# Supplementary Note: Sequence Changes in a Nanobody Directed at a Polyketide Cyclase / Dehydrase and Lipid Transport Protein

The target is a polyketide cyclase / dehydrase and lipid transport protein from Actinomycetota.

Target sequence: MSTIQVADQTFVAAQPVRVGAAVAAPNRWRQWWPDLSLEVREDRAEQGIRWAVSGALTGTMEVWLEPALDGVILHYFLHAEPTGAFDSRKVLELNRIRRVAGKKMSFEIKGELEAGRKPGEPVG

Starting nanobody sequence: QVQLVESGGGLVQAGGSLRLSCGASGTIVSLNNMGWYRQASGKQRELVASILIQGETIYADSVKGRFTISRDNAKNTVYLQMNSLKPEDTAVYYCKALRYLSGGIEEYWGQGTQVTVSS

Predicted starting complex, target first:
């Protein structure tokens, strides 16, 4: 059991390949996770991506894309330990901060890929 | 091993209502999302409704406004309230659950429950 355990889900009305490409763009990772260093362990394209995590945390991070309806359910997972000393009384807050960061990434992708789409219009 | 058991299916007149239940048993540590799928004779299985880990719900367009998914986390049970049923809702309804821990994603499916809507 990791000290940091995040599992979150966001529906994105877009084709899996487009969502996968957006998550896998390395120039965006520093914006979403400025205190982490990410090494790609497996790039699964339209199925998602897995990273080894270092920096402020040590562990693993993953996006898994589950096809659903006219888009995907974007699953975000983070299993990690804080690197170095940390205040164990703050464990719940640390988990919340990381859950919020993952949700912000997911909503940014959702907003970009769903932009300009009208009700009932096919996903791009 | 997680087992999913559906109940609540049956024969109903068009315009009627049914409530499906799906209980999860076995070692249940963290189910990420639970949902309902259906498969009509000769067709591919399709998602009807899903409830995500944070409580967000998604529905197929064909059932929006008529079906409501809900979850009782204490019982690891998901429900599908089906109102204003139409003959085209006739199908076998399957419960699905996902579990994710370090090392992978596990999918669990129930055996299915028949829903038949007569005109």

All structures, and all verdicts on whether a variant improved, come from computation; no affinity was measured.

## Isoleucine 58 to methionine and lysine 96 to asparagine

This variant changed isoleucine 58 to methionine in CDR2 and lysine 96 to asparagine in CDR3 (numbering runs sequentially along each chain and follows no antibody scheme). Predicted binding was reduced by a large margin, and the starting design was kept. In that design, the binder's Ile58 packed against Phe11, Leu69 and Ile73 of the target, while its Lys96 formed a salt bridge with the target's Glu66. The variant could not be placed on the target with confidence, so its new contacts are unknown. Asparagine carries no charge and cannot replace the salt bridge, which may have contributed, but the two changes were not separated.

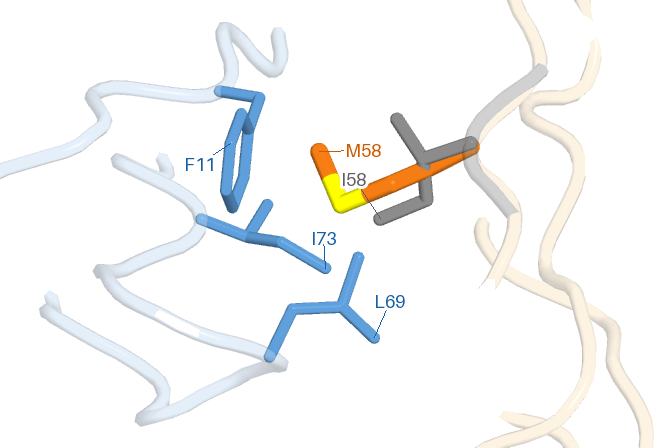
Close-up of isoleucine 58 to methionine, with the old side chain in gray, the new one in orange and the target's Phe11, Leu69 and Ile73 in blue; the variant is laid onto the earlier design's pose. These views use one predicted model apiece and draw its polar contacts as dashes; some don't hold up in repeat predictions, and the text doesn't count them.

## Asparagine 32 to tyrosine and isoleucine 53 to tryptophan

Here asparagine 32 in CDR1 became tyrosine and isoleucine 53 in CDR2 became tryptophan. The pair scored far below the starting design, which remained the running best. Asn32 had made only slight contact with the target's Ala7 and Gln9. Ile53 did more, packing on Gln9 and forming a hydrogen bond to it through the binder's backbone. No reliable placement was obtained for the variant, so the fate of these contacts cannot be read. Both new side chains are much larger than the old ones, and crowding is a possible cause, though either change alone might account for the loss.

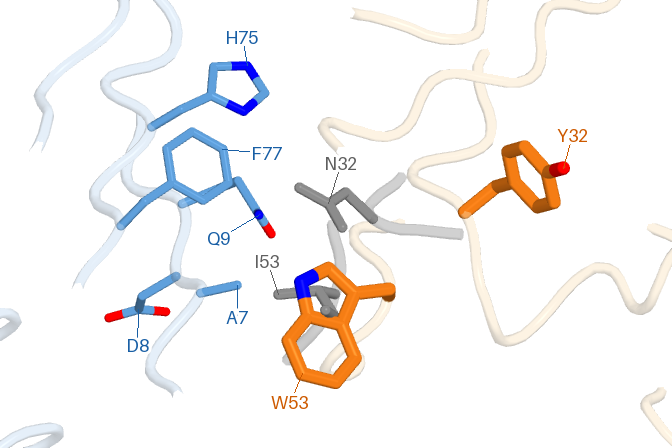
Close-up of isoleucine 53 to tryptophan and asparagine 32 to tyrosine, with the target's Ala7, Asp8, Gln9, His75 and Phe77.

## Tyrosine 59 to serine

A single change in CDR2 replaced tyrosine 59 with serine. Predicted binding was improved, and the variant became the running best. The contacts say little about why. Tyr59 had only grazed the target's Leu69, a loop residue, and Ser59 did the same. No other contact was seen to change, so the gain came without a visible cause at the interface.

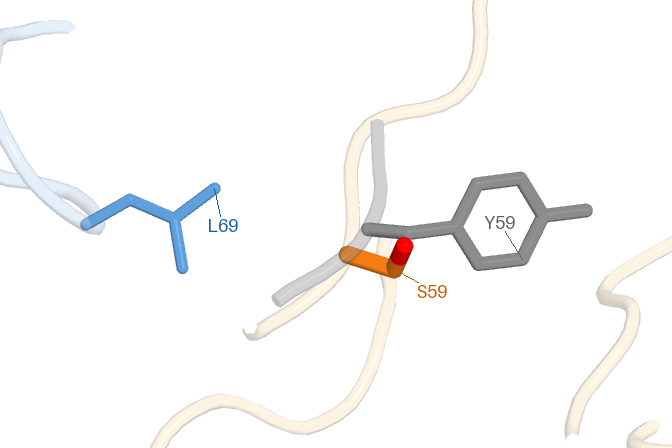
Close-up of tyrosine 59 to serine, with the target's Leu69.

## Isoleucine 105 to arginine

In this variant, isoleucine 105 in CDR3 was changed to arginine. Predicted binding was essentially unchanged, and the running best was retained. Ile105 had packed on the target's Trp64, and Arg105 kept that packing. The new positive charge also formed a salt bridge with the target's Glu62, but it lay close to Arg44, another positively charged target residue. The attraction and the repulsion may roughly have cancelled.

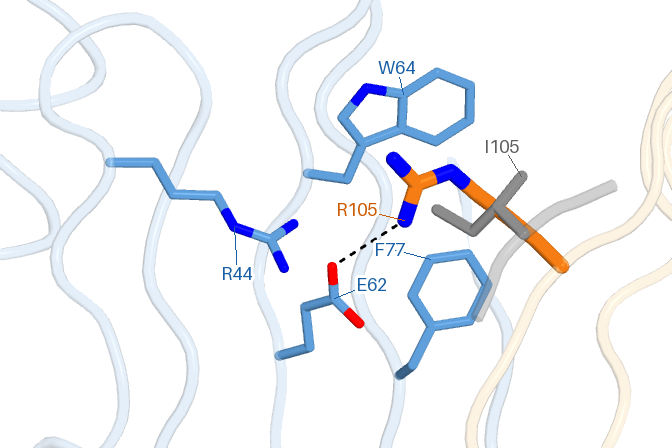
Close-up of isoleucine 105 to arginine, with the target's Arg44, Glu62, Trp64 and Phe77.

## Serine 59 to arginine and tyrosine 100 to valine

Serine 59, introduced earlier in CDR2, was changed to arginine, together with tyrosine 100 to valine in CDR3. The variant was predicted to diminish binding and was not carried forward. At position 59 little happened: the serine and the arginine each made only slight contact with the target's Leu69. At position 100 the difference was clear. Tyr100 had hydrogen-bonded to Gln9 and His75 of the target and packed on Phe77, whereas Val100 kept only the packing on Phe77. Valine has no polar group in its side chain with which to restore those hydrogen bonds, a likely part of the loss, although the arginine cannot be excluded.

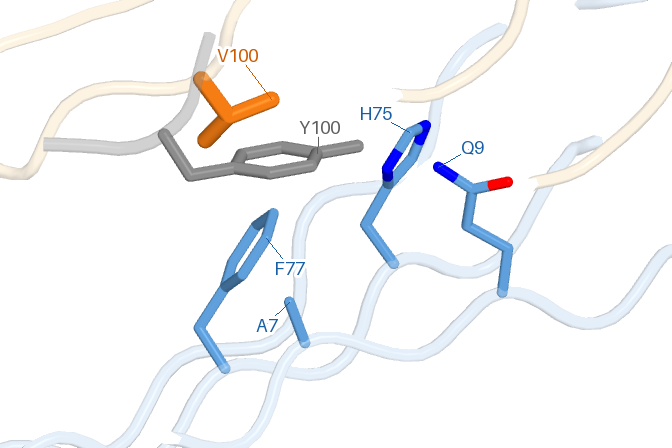
Close-up of tyrosine 100 to valine, with the target's Ala7, Gln9, His75 and Phe77.

## Asparagine 32 to glycine and asparagine 33 to serine

Two neighboring CDR1 residues were made smaller: asparagine 32 to glycine and asparagine 33 to serine. The pair was predicted to boost binding and became the running best. Neither original residue had been a strong contact. Asn32 lightly touched the target's Ala7 and Gln9, and Gly32 touched only Gln9. Asn33 lay lightly against Gln9, Glu66, Ile73 and His75, and Ser33 kept all of these but Ile73. Elsewhere, the binder's Ser102 gained packing on the target's His79, while Ile53 lost its packing on Asp8. These small exchanges do not clearly explain the improvement, and the share of each change is unknown.

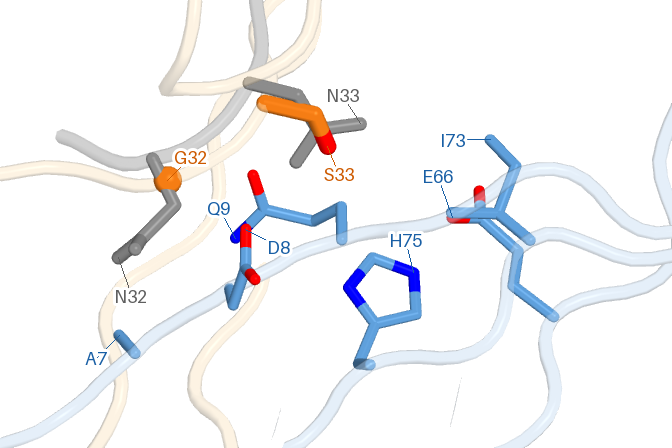
Close-up of asparagine 33 to serine and asparagine 32 to glycine, with the target's Ala7, Asp8, Gln9, Glu66, Ile73 and His75.

## Glycine 103 to tyrosine

Glycine 103, in CDR3, was replaced by tyrosine. The variant scored above the running best and took its place. Gly103 had barely met the target's Arg50. Tyr103 packed on Arg41, Arg50, Trp51 and Thr60, and its side chain hydrogen-bonded to the backbone of Trp51. Nearby, the binder's Leu101 and Ser102 gained backbone hydrogen bonds to the target's His79 and Thr60 respectively, and Leu52 gained packing on Thr10; Ser102 gave up its packing on His79. The gain probably reflects the large aromatic side chain, which offered a broad contact surface where glycine had none.

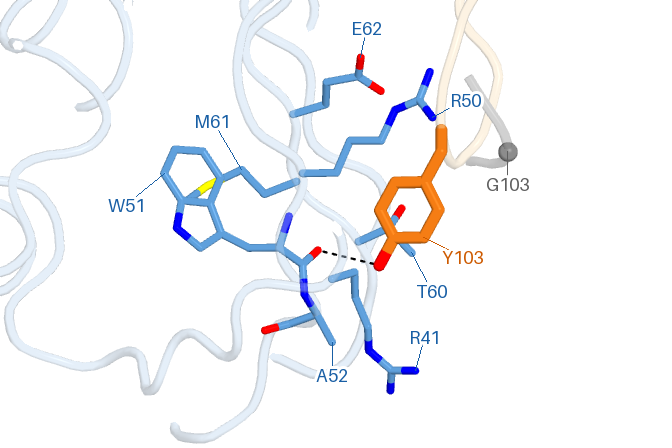
Close-up of glycine 103 to tyrosine, with the target's Arg41, Arg50, Trp51, Ala52, Thr60, Met61 and Glu62.

## Isoleucine 105 to leucine

Isoleucine 105 in CDR3 was tested again, this time as leucine. Predicted binding was reduced, so isoleucine stayed. In the running best, Ile105 packed on both Trp64 and Phe77 of the target; Leu105 held on to Trp64 but not Phe77. The binder's Ser33 gained packing on Gln9, which evidently did not compensate. Leucine is equally greasy and of the same size, so the difference probably lies in the shape of the side chain and the lost contact with Phe77.

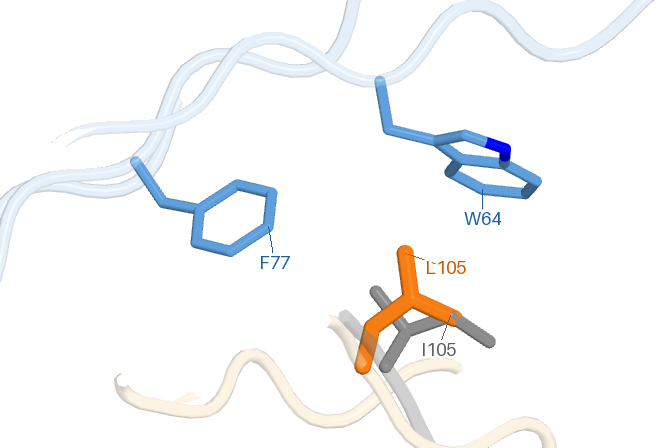
Close-up of isoleucine 105 to leucine, with the target's Trp64 and Phe77.

## Isoleucine 58 to glutamine

This variant carried isoleucine 58 to glutamine in CDR2, with no other change. It scored far below the running best and was dropped. Ile58 had packed on the target's Phe11, Leu69 and Ile73, and Gln58 retained only Phe11. The binder's Ile53 also lost its packing on Ala7. The likeliest reason is polarity: glutamine's amide is poorly suited to a greasy patch that isoleucine had filled.

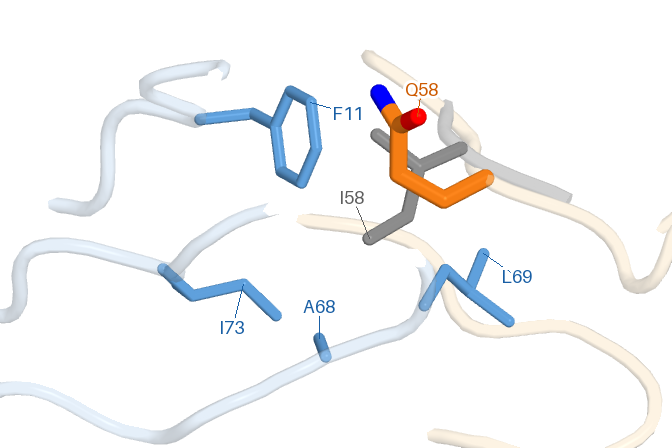
Close-up of isoleucine 58 to glutamine, with the target's Phe11, Ala68, Leu69 and Ile73.

## Serine 59 to tyrosine

Changing serine 59 to tyrosine in CDR2 restored the starting residue within the newer background. Predicted binding was again lower with tyrosine than with serine, and Ser59 was kept. Both residues made only slight contact with the target's Leu69. The one noted difference was elsewhere, where the binder's Leu52 lost its packing on Thr10. That may have contributed, but the direct contacts at position 59 do not account for the preference.

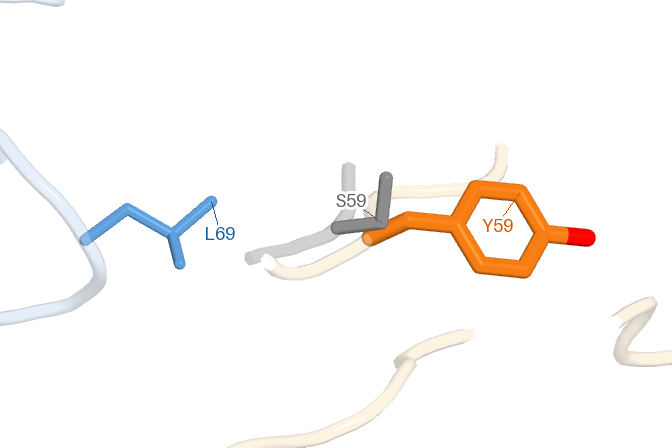
Close-up of serine 59 to tyrosine, with the target's Leu69.

## Leucine 98 to isoleucine

Leucine 98, in CDR3, was exchanged for isoleucine. The variant scored about level with the running best, which was left as it was. Leu98 had packed on the target's Trp64, and Ile98 did likewise. Two small shifts accompanied the change: the binder's Ser33 gained packing on Gln9, and Ile53 lost packing on Ala7. The two side chains are alike in size and greasiness, which fits the lack of any clear effect.

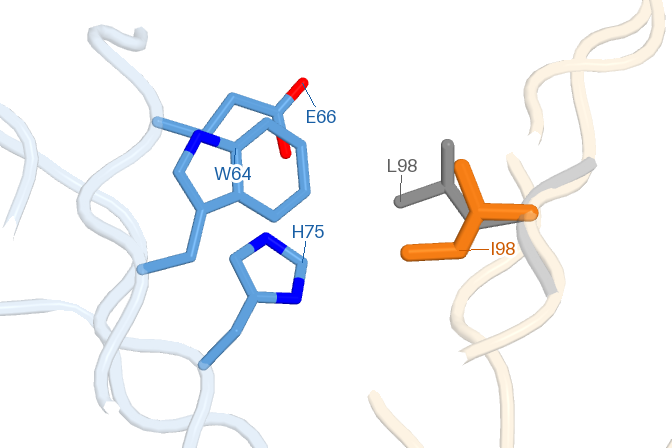
Close-up of leucine 98 to isoleucine, with the target's Trp64, Glu66 and His75.

## Tyrosine 100 to asparagine and tyrosine 103 to leucine

Both CDR3 tyrosines were replaced, tyrosine 100 by asparagine and tyrosine 103 by leucine. Predicted binding fell by a large margin, and the running best stood. Tyr100 had packed on Ala7, His75 and Phe77 of the target and hydrogen-bonded to Gln9 and His75; Asn100 kept only Phe77. Tyr103 had packed on Arg41, Arg50, Trp51 and Thr60 and bonded to the backbone of Trp51, but Leu103 found no lasting contact. Backbone hydrogen bonds from the binder's Leu101, Ser102 and Gly104 disappeared as well. New contacts from Ile53 and Gln54 to Asp8 did not make up for this. Losing two aromatic side chains probably cost much of the contact surface, though the share of each is unresolved.

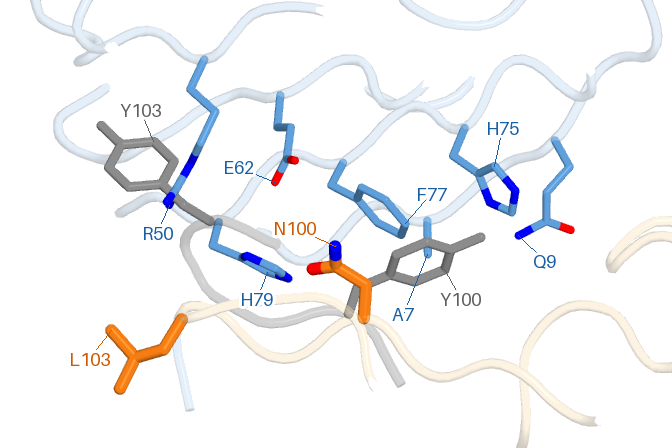
Close-up of tyrosine 100 to asparagine and tyrosine 103 to leucine, with the target's Ala7, Gln9, Arg50, Glu62, His75, Phe77 and His79.

## Isoleucine 105 to proline

Proline was placed at position 105 of CDR3 in place of isoleucine. The variant scored far below the running best and was not adopted. Pro105 still packed on the target's Trp64 but lost Phe77. The backbone hydrogen bonds from the binder's Leu101 to His79 and from Ser102 to Thr60 were also gone, as was Ile53's packing on Ala7. In addition, the binder's Glu107 now lay near the target's Glu66, where like charges repel. The size of the drop seems to fit this wider disturbance better than the loss of Phe77 alone.

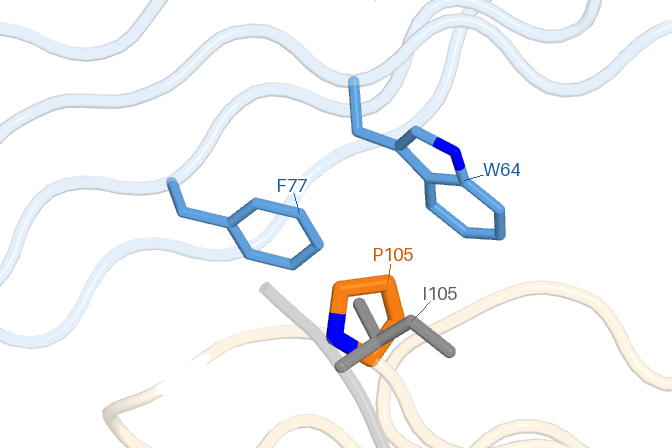
Close-up of isoleucine 105 to proline, with the target's Trp64 and Phe77.

## Glutamine 54 to methionine and glycine 104 to serine

This variant paired glutamine 54 to methionine in CDR2 with glycine 104 to serine in CDR3. It was predicted to diminish binding strongly, and neither change was kept. Gln54 had lightly touched Asp8, Arg99 and Lys103 of the target; Met54 packed on Arg99. Gly104 had made a backbone hydrogen bond to Glu62, and Ser104 had no steady contact. The backbone bonds from Leu101 and Ser102 were lost too, along with Tyr103's packing on Arg41. The lost hydrogen bonds along CDR3 probably mattered, but the pair does not show which change was responsible.

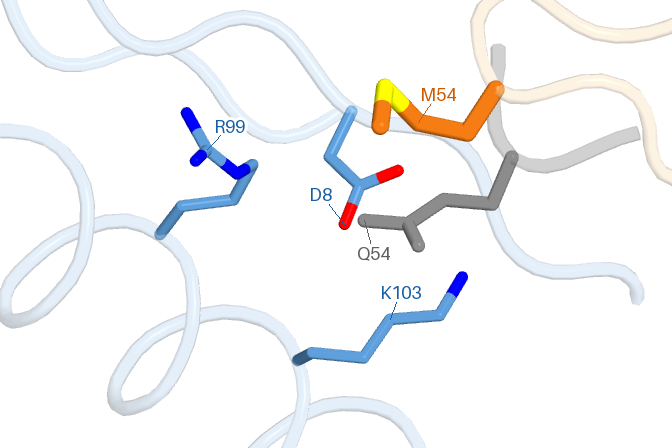
Close-up of glutamine 54 to methionine, with the target's Asp8, Arg99 and Lys103.

## Serine 102 to proline

Serine 102 in CDR3 was changed to proline. Predicted binding was greatly reduced, and serine remained. Ser102 had packed on the target's Thr60 and hydrogen-bonded to it through its backbone. Pro102 lost both contacts and made a backbone hydrogen bond to His79 instead, while the bond from Leu101 to that same residue vanished. Tyr103 no longer packed on Arg41, nor Ile53 on Ala7. The single new bond apparently could not offset these combined losses.

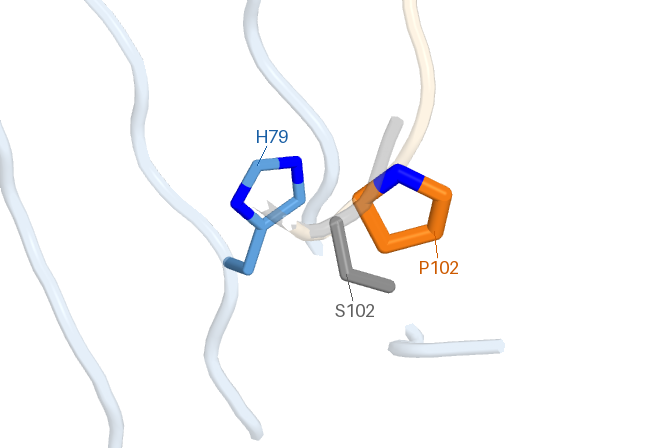
Close-up of serine 102 to proline, with the target's His79; the old binder is laid onto the new pose.

## Serine 33 to tyrosine and leucine 52 to lysine

Serine 33 in CDR1 became tyrosine, and leucine 52 in CDR2 became lysine. The variant scored far below the running best, which was kept. Ser33 had lightly touched the target's Gln9 and His75, and Leu52 had packed on Gln9, Thr10 and Ile73. The variant had no trustworthy placement, so its contacts cannot be compared. A charged lysine is a poor match for leucine's greasy contact with Ile73, and the bulk of the tyrosine may also have hurt; the two effects cannot be told apart.

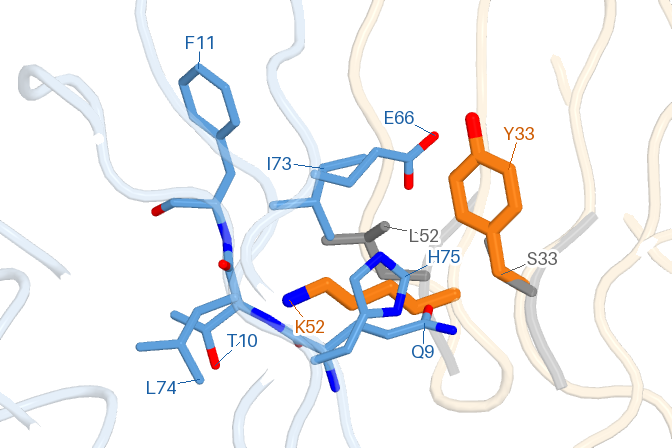
Close-up of leucine 52 to lysine and serine 33 to tyrosine, with the target's Gln9, Thr10, Phe11, Glu66, Ile73, Leu74 and His75; the variant is laid onto the earlier design's pose.

## The final design

The best design overall was the one carrying Gly32, Ser33, Ser59 and Tyr103. Its predicted binding was far better than that of the starting nanobody, and its modelled interface was confident.

Final nanobody sequence: QVQLVESGGGLVQAGGSLRLSCGASGTIVSLGSMGWYRQASGKQRELVASILIQGETISADSVKGRFTISRDNAKNTVYLQMNSLKPEDTAVYYCKALRYLSYGIEEYWGQGTQVTVSS

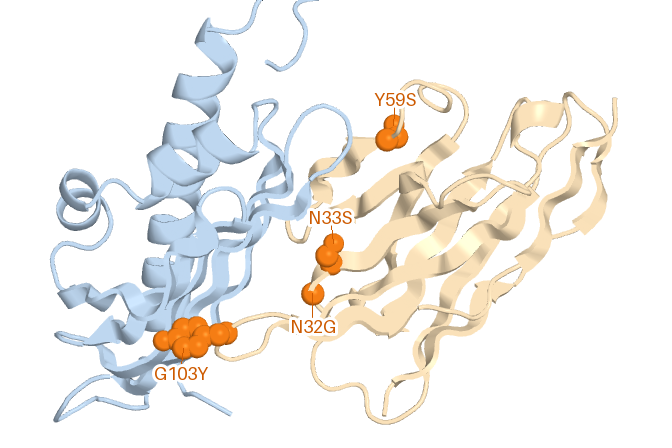
The whole final complex, with the target in pale blue, the binder in pale orange and the side chains that differ from the start as orange spheres.

## What this target wants from a binder

The predictions favor a greasy CDR2 face against the target's Phe11, Leu69 and Ile73. Ile58 is central to it, and a polar glutamine there was strongly disfavored. Leu52 and Ile53 extend this face, but their replacements were tested only alongside CDR1 changes, so the case for them is weaker. At position 59, serine was preferred to tyrosine in two backgrounds, for reasons the contacts do not show.

In CDR3, the predictions favor a large aromatic residue at position 103, where tyrosine reaches Arg41, Arg50, Trp51 and Thr60. Tyr100 appears valuable for combining packing with hydrogen bonds to Gln9 and His75, although both of its replacements came with a second change. Greasy side chains suit the target's Trp64: leucine and isoleucine were equivalent at position 98, while isoleucine was the safest choice at 105. Arginine was tolerated at 105, but only in a background that lacked Tyr103.

Ser102 is best left alone, and proline is best avoided at both 102 and 105, where it accompanied the loss of backbone hydrogen bonds. Gly104 may deserve the same care. Lys96 pairs with the target's Glu66, so a positive charge is expected to suit that position, though its loss was never tested alone. In CDR1, small residues at 32 and 33 were favored as a pair, and the bulky tyrosines tried there appeared only in variants that fared much worse.